User: The target is a bacterial NLI interacting factor-like phosphatase.

Target sequence: MKAIFLDIDGVLNCDRTPNPRHFPYIVDQTLLARFRKLVEASGAHVVLTSSWRVDPIGLYAARFYEVPFGDICPDMPDEPRRTEILRWLAAHTDCSRYVVIDDEDDELDGLPLFQPSGREGLSSEICNGVLDYLAGKTNRDMRAGLITRVAENIRSAFHRNKD

Starting nanobody, numbered sequentially: QVQLVESGGGLVQAGGSLRLSCAASGSLPYVDRSGWYRQAPGKQRELVAAIRLKGSPRYADSVKGRFTLSRDNAKNTVYLQMNSLKPEDTAVYYCNVKNAYHYWGQGTQVTVSS

The predicted pose of the binder on its target:
């Protein structure tokens, strides 16, 4: 199977998502719709990594907004996010390929990170990159700062554009 | 709304120490990640140190062993203890706090003289 490890803040919401009542847990419906299309097209199993998962109110909110996750990443309070993800993978040896979608790169060294901007959240470009990666068409992650530099280099050398 | 106020910057000789503070004014109902970034003249802003809600602090390689990030959740305050300062640490230091939104401080200048 294929898996997507999903963060919510900065991915399914962003700086432009309205929250006039200052609710602690919000989802942007446009970004969620993009994510649903990605899940449908990839057939990937979605594993929630967001901090929402360790608060009963946050987990309820994720269900209420109908975020399409089928599993929750292990909660290991004293370990980095990378260790939590690797623990899930160790328990699911039939997972042949995976990505991490998170707007921050902290504690994710060496993992295939696709990194939306916190200003914009999950973009169509990130979604297309995830699809290509999960299909085995590329082996390149898409970090926000690296995406810009890589796109410039690819344009000059091979006229490929992944931004 | 929420404002982040940095303090503790200044001028210090190489080998010296500074402690930066970042206090949030207003209500932060949920914080996923806190950290410090810096920007030297003519360079891009770079991560110095960060901590997720559940995890250990992470540091840029250039500051590991010299800088220590800590937080006081009761005061909505994060701290950056900077020891063994070098001239290349000279920059404007920005506090960052994240939930659904990114909140940034105004920046505090740190200048390390040789």
């Amino acid at each position: 199977m294929k898996a997507i490890f999903l963060d919510i803040d900065g991915v399914l919401n962003c700086d432009r998502t309205p929250n006039p009542r200052h609710f602690p847990y919000i989802v942007d419906q446009t970004l969620l719709a993009r994510f649903r299309k990605l899940v449908e097209a990839s057939g990937a199993h979605v594993v929630l990594t967001s901090s929402w998962r360790v608060d009963p109110i946050g987990l309820y909110a994720a269900r209420f907004y109908e975020v399409p996750f089928g599993d929750i990443c292990p909660d290991m309070p004293d370990e980095p996010r990378r260790t939590e993800i690797l623990r899930w993978l160790a328990a699911h040896t039939d997972c042949s390929r995976y990505v991490v979608i998170d707007d921050e790169d902290d504690e994710l060294d060496g993992l295939p990170l696709f990194q939306p901007s916190g200003r914009e959240g999950l973009s169509s470009e990130i979604c297309n990159g995830v699809l290509d990666y999960l299909a085995g068409k590329t082996n390149r992650d898409m970090r926000a700062g690296l995406i810009t530099r890589v796109a410039e280099n690819i344009r000059s050398a091979f006229h490929r554009n992944k931004d | 709304q929420v404002q982040l106020v940095e303090s503790g910057g200044g001028l210090v000789q190489a080998g010296g120490s500074l402690r930066l503070s970042c206090a949030a004014s207003g209500s932060l109902p949920y914080v996923d990640r806190s950290g410090w970034y810096r920007q030297a003249p003519g360079k891009q802003r770079e991560l110095v140190a960060a901590i997720r809600l559940k995890g250990s602090p992470r540091y840029a390689d250039s500051v590991k062993g010299r800088f220590t990030l800590s937080r006081d959740n009761a005061k909505n305050t994060v701290y950056l203890q900077m020891n063994s300062l070098k001239p290349e640490d000279t920059a404007v230091y920005y506090c960052n706090v994240k939930n659904a939104y990114h909140y940034w401080g105004q920046g505090t200048q740190v200048t390390v003289s040789s």

All structures and binding effects here are computed predictions rather than laboratory measurements.

Consider N99D + A100S. Binder N99 grazes target D9, and A100 rests against target N13 and I26. Does the pair raise, lower or preserve binding?

Advisor: It lowers predicted binding, so the starting nanobody remains the working design. No reliable pose emerges, but an added negative charge near target D9 and a polar group beside target I26 could both be unwelcome.

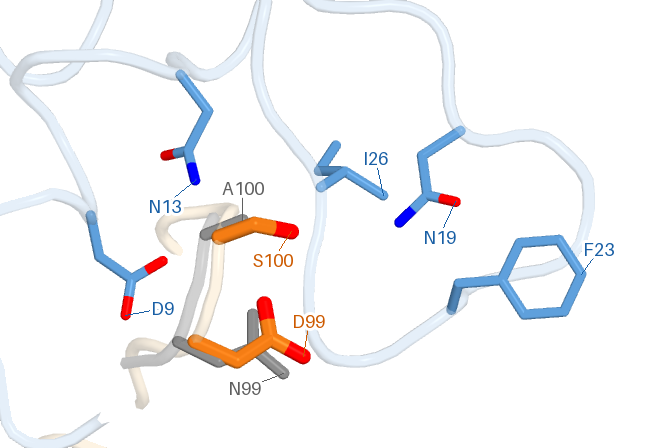
A100S + N99D near target D9, N13 and I26, with old side chains gray, new ones orange and target residues blue. Here and below, any dashes link polar atoms that lie close in one sampled model; a bond that most other predictions lack is treated as absent in the text.

User: Binder R52 forms a salt bridge with target D102 and hydrogen bonds to the backbone of E104 and D106. Binder Y101 lies against target D15 and N19, bonding to the T17 and N19 backbone. Does R52K + Y101W reduce affinity?

Advisor: Yes, predicted affinity falls, and the new contacts are uncertain. Lysine keeps the charge but may not reproduce arginine's fan of hydrogen bonds, or tryptophan may be too bulky.

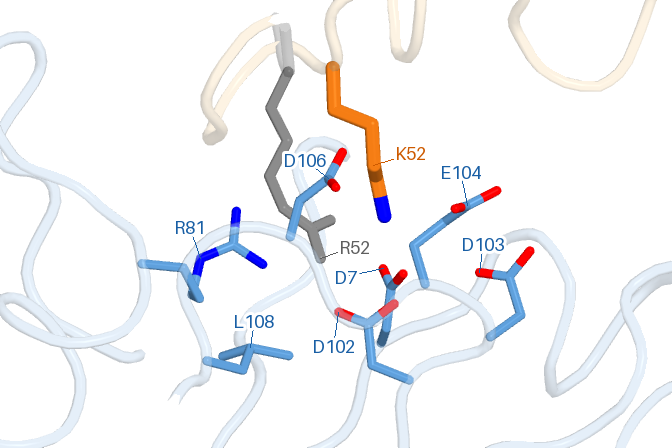
R52K near target D102, E104 and D106.

User: Would R33A + A100S + Y101N make the binder better? R33 forms salt bridges with target E104 and D106, while the other two cover target N13, D15, N19 and I26.

Advisor: Probably not; it looks far worse, with no trustworthy placement. Removing a positive charge and an aromatic ring together plausibly weakens two patches at once.

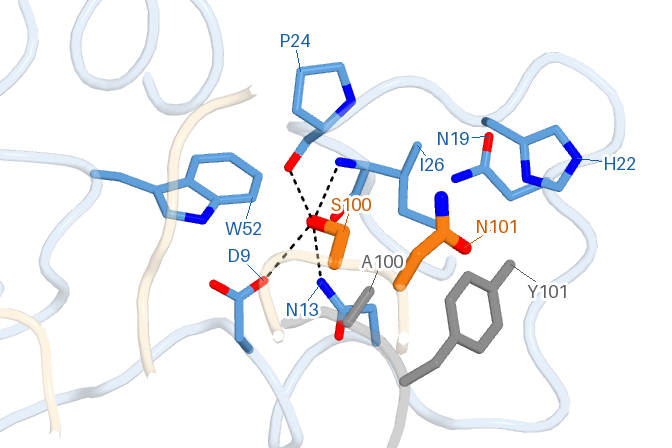
A100S + Y101N near target N13, N19 and I26.

User: Binder R58 leans on target D106 and pairs with D109. What consequence does R58Q have for binding?

Advisor: Predicted binding becomes weaker. The glutamine cannot be placed confidently, but a neutral amide cannot keep the salt bridge, which likely matters in this design.

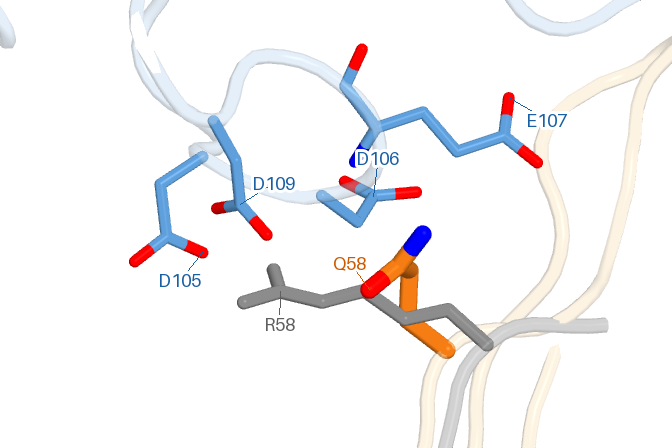
R58Q near target D106 and D109.

User: Is binding lower or higher after R52K + S56D + A100V? R52 holds the target's D102 loop, S56 brushes target D78 and E107, and A100 meets target N13 and I26.

Advisor: Much lower in the prediction, with no dependable pose. Aspartate may be repelled by those two acidic neighbors, though its effect cannot be separated from the other edits.

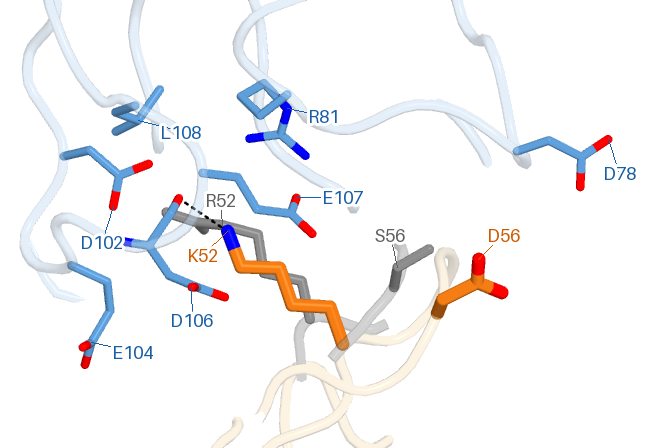
R52K + S56D near target D78, D102 and E107.

User: True or false: R33Y, replacing the binder arginine paired with target E104 and D106, strengthens binding.

Advisor: False; modelled binding gets weaker. The geometry is unresolved, but this lone edit suggests that an aromatic ring cannot stand in for a positive charge beside two carboxylates.

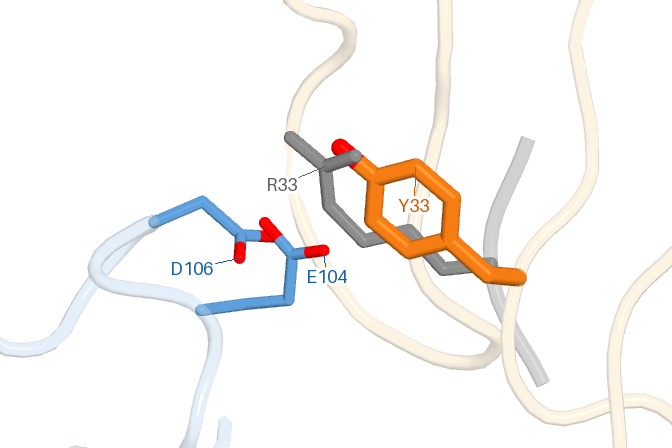
R33Y near target E104 and D106.

User: Consider R52F + L53I + K54Q. R52 pairs with target D102, L53 touches target S51, and K54 lies on target V54 and pairs with D75. Does this raise, lower or preserve binding?

Advisor: It lowers predicted binding sharply and leaves the pose in doubt. Losing two positive charges from the binder's CDR2 loop, which faces an acidic surface, is a likely cause.

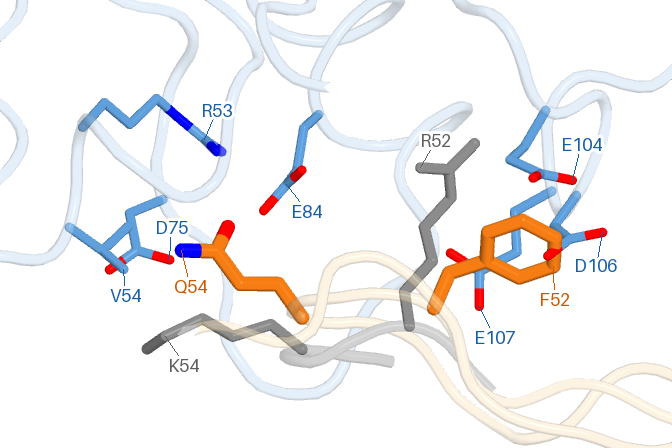
R52F + K54Q, laid onto the earlier design's pose, near target V54, D75 and D106.

User: Does L53F, changing only the binder leucine against target S51, reduce affinity?

Advisor: No, it greatly raises predicted affinity, and this becomes the working design. F53 keeps target S51 and also reaches V54 and D55, so the broad ring probably covers surface that leucine leaves bare. Elsewhere, binder H102 gains a hydrogen bond to target D15, while binder K54 loses its salt bridge with target D75.

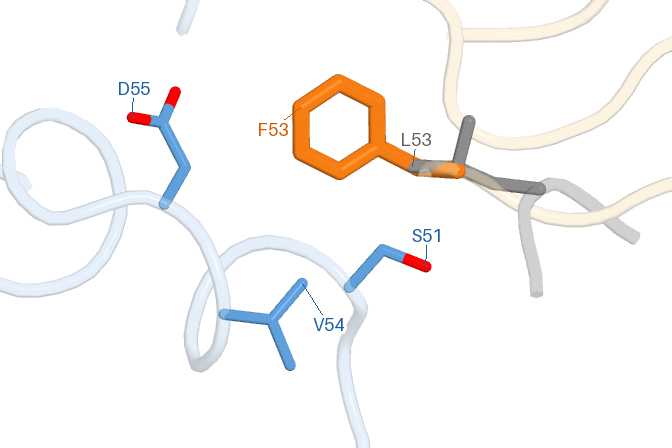
L53F near target S51, V54 and D55.

User: Would R33A + R58N + A100S improve on that? R33 pairs with target E104 and D106, R58 now touches target P80 and pairs with E107, and A100 meets target N13 and I26.

Advisor: Probably not; it looks far worse, and no convincing complex is predicted. Stripping two arginines from the acidic patch is a plausible reason, though serine may contribute.

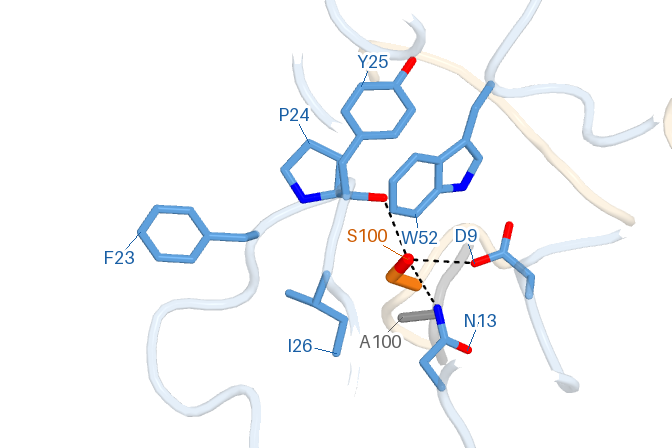
A100S near target N13 and I26.

User: Binder S56 hydrogen bonds to target D78 and the P77 backbone, while R58 contacts target P80 and E107. What does S56T + R58Q do to binding?

Advisor: Predicted binding becomes stronger, and both edits join the working design. The binder shifts, with its T56 backbone bonding to target E107 and Q58 resting on target D106. Binder Y30 gains a hydrogen bond to target W52, though F53 leaves target D55. Since R58Q alone hurts the starting nanobody, its effect seems to depend on its neighbors and the pose.

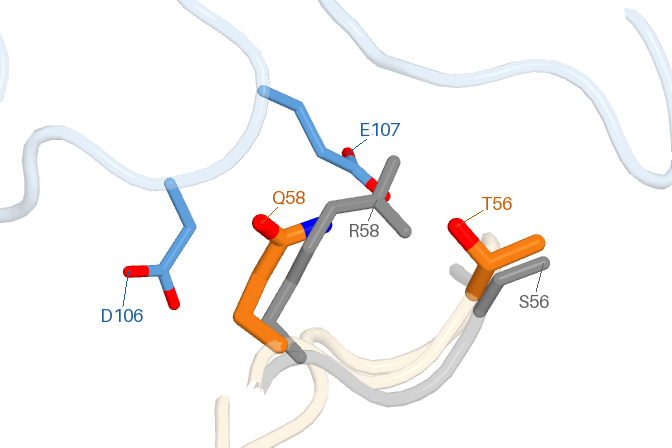
R58Q + S56T near target D106 and E107, with the old binder laid onto the new pose.

User: Binder Y30 hydrogen bonds to target D9 and W52 and lies against Y25. Binder Y101 contacts target D15, T17, N19 and I26. Is binding lower or higher after Y30H + Y101S?

Advisor: Lower, as predicted. H30 bonds to target Y25 and S51, and S101 to target N19, but binder H102 loses its bonds to target D15 and A100 leaves target N13. The smaller side chains apparently cannot replace the tyrosines' packing.

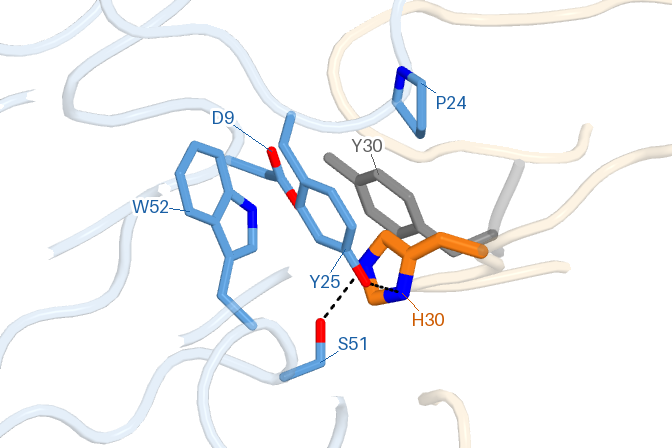
Y30H near target D9, Y25, S51 and W52.

User: True or false: R33L + K98R + Y101V strengthens binding. R33 pairs with target E104 and D106, K98 with target D103 and E104, and Y101 covers target D15, N19 and I26.

Advisor: False; computed binding gets much weaker, with no reliable contacts to inspect. Leucine cannot form salt bridges and valine lacks tyrosine's reach, which may explain it. The effect of K98R itself stays unknown.

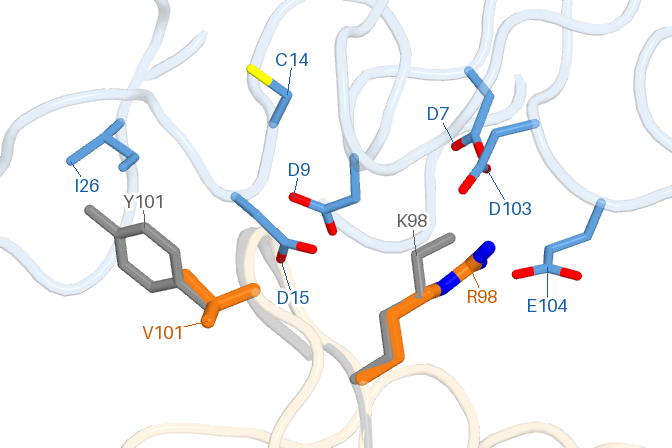
Y101V + K98R, laid onto the earlier design's pose, near target D15, I26, D103 and E104.

User: Consider Y30W + K54N + N99K. Y30 sits among target D9, Y25 and W52, K54 currently pairs with target D75 and E84, and N99 skims target D9. Does this raise, lower or preserve binding?

Advisor: It greatly lowers predicted binding. In a shifted pose, W30 lies on target V54 and D55, N54 hydrogen bonds to target D75, and K99 pairs with target D9. That new salt bridge probably cannot repay vacating the tyrosine's site and losing other charge pairs, including binder K98 with target E104.

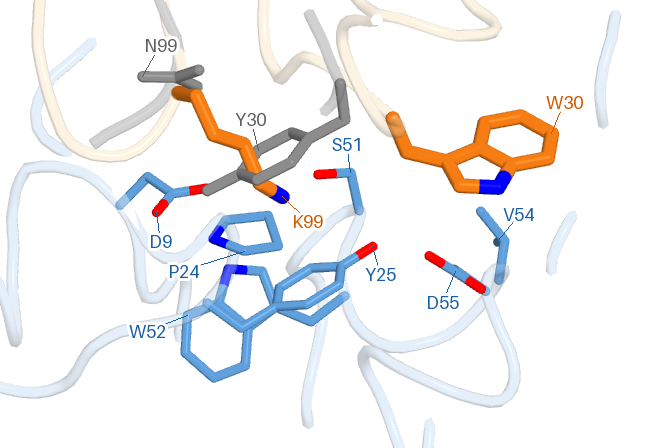
Y30W + N99K near target D9, Y25, W52 and V54.

User: Does Y30W + R33Y + Y101H reduce affinity? The old residues hold the target around W52, E104 and D15, respectively.

Advisor: Yes, expected affinity drops steeply, and the binder has no well-defined position. R33Y is already unfavorable alone in the starting nanobody, and replacing both tyrosines may compound the loss.

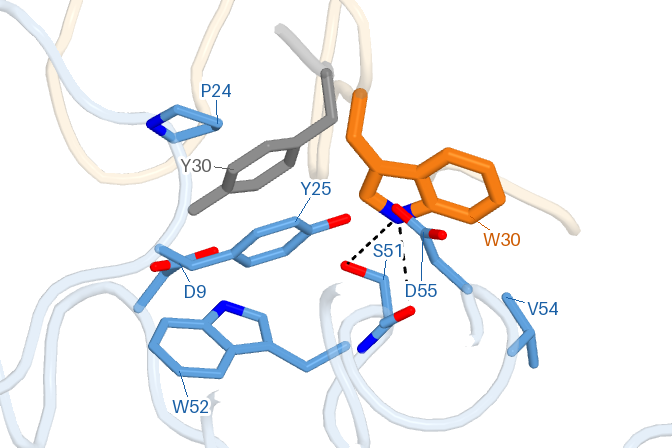
Y30W near target D9, Y25 and W52.

User: Binder R52 now pairs with target D102 and E107, bonds to the E104 and D106 backbone, and lies beside target R81. Would R52S make the binder better?

Advisor: Probably not; it looks far worse. The pose moves, and S52 hardly reaches target E104 and D106. This single edit suggests that arginine's length and bonding outweigh any repulsion from target R81.

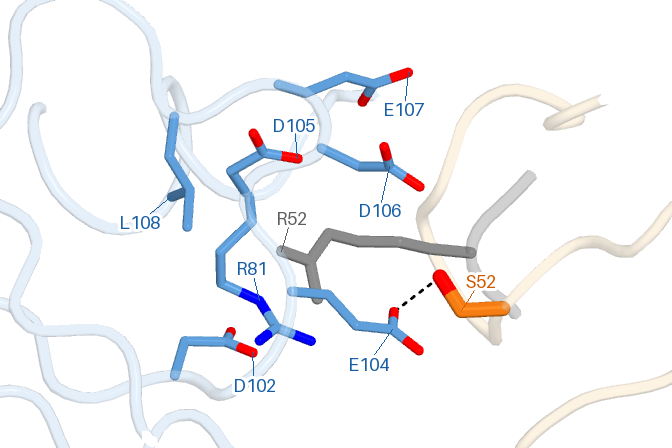
R52S near target R81, D102, D106 and E107.

User: What consequence does G55R + Q58R + H102R have? G55 only grazes target E107, Q58 rests on target D106, and H102 bonds to target D15 and touches G118.

Advisor: Predicted binding becomes stronger, making this the working design. In an adjusted pose, R55 forms salt bridges with target D75 and E84 and lies against P77. The restored R58 meets target P80 and E107, and R102 keeps the backbone bond to target D15. Binder R52 loses its pairing with target D102. The new salt bridges may drive the gain, but the three edits share the credit.

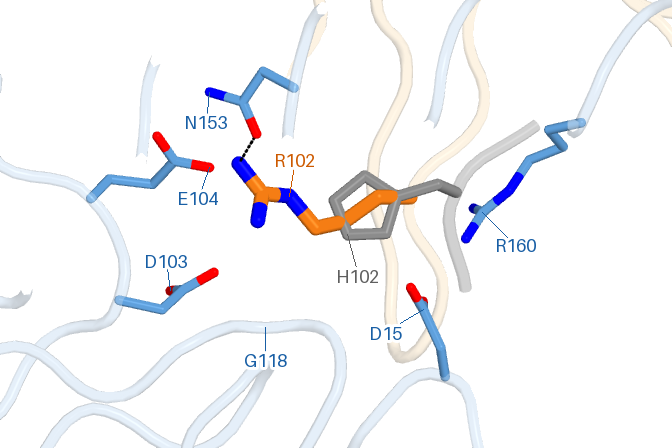
H102R near target D15 and G118.

User: Is binding lower or higher after R55D? That binder arginine pairs with target D75 and E84 but also sits near the positive target R53.

Advisor: Far lower, by prediction. The binder shifts, and its new aspartate makes only glancing contact with target D78. Although binder K54 picks up target D75, this acidic spot appears to prefer a positive residue at binder position 55. Charge reversal may also add repulsion, so this does not show how much arginine gains over glycine.

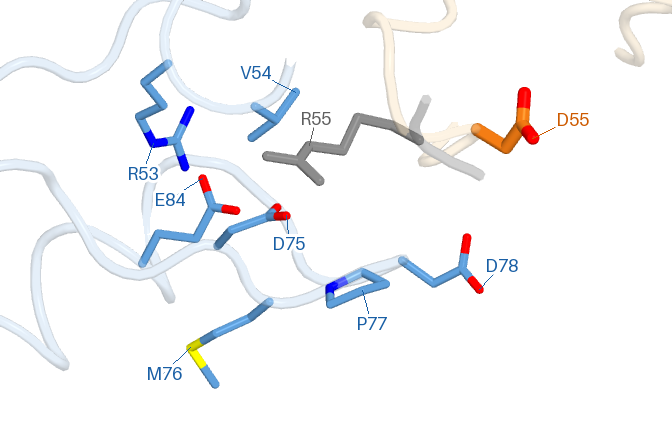
R55D near target R53, D75, D78 and E84.

User: Binder D32 bonds to target S51 but sits near the like charges of target D7 and D9. Binder F53 covers target S51, V54 and D55. True or false: D32K + F53H strengthens binding.

Advisor: False; predicted binding gets weaker. K32 forms salt bridges with target D7 and D103, and H53 hydrogen bonds to target D55, so the new contacts do not readily explain it. Losing phenylalanine's wider packing may cost more than they return.

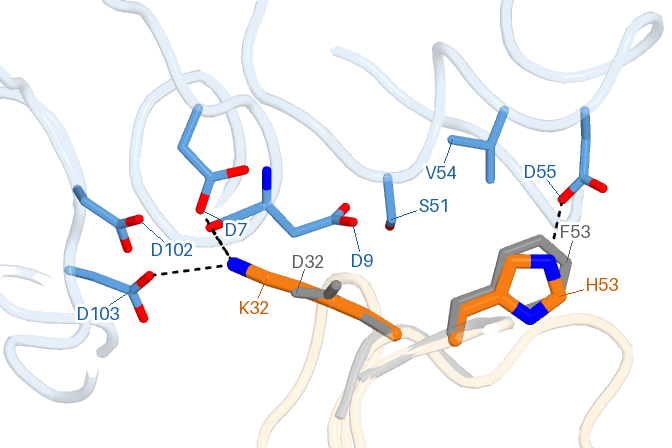
D32K + F53H near target D7, D9, D55 and D103.

User: Which design is best overall?

Advisor: The working design with L53F + G55R + S56T + H102R, predicted to be far better than the start, with a confidently modelled interface. Position 58 is back to its original arginine.

Its sequence: QVQLVESGGGLVQAGGSLRLSCAASGSLPYVDRSGWYRQAPGKQRELVAAIRFKRTPRYADSVKGRFTLSRDNAKNTVYLQMNSLKPEDTAVYYCNVKNAYRYWGQGTQVTVSS

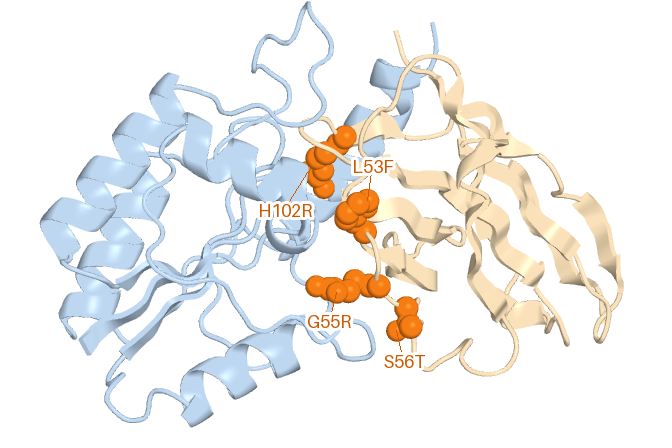
The whole final complex, with the target pale blue, the binder pale orange and side chains that differ from the start as orange spheres.

User: What does this target want from a binder?

Advisor: The predictions favor long, positive side chains facing its acidic surface: binder R33 at target E104 and D106, R52 at target D106 and E107, and R55 at target D75 and E84. Single edits support each. Binder K98 also pairs with target D103 and E104, though it is never tested alone.

They also favor aromatic packing, most clearly binder F53 across target S51, V54 and D55. Combined edits suggest keeping binder Y30 by target Y25 and W52, Y101 along the target's D15 to N19 loop, and the small A100 against target I26. Binder T56 and R102 arrive only alongside other edits, and position 58 depends on context.

The predictions argue against neutralizing or reversing the key arginines, adding acidic residues beside target carboxylates, and resizing the tyrosines. A new salt bridge is not enough to favor a design that gives up established packing.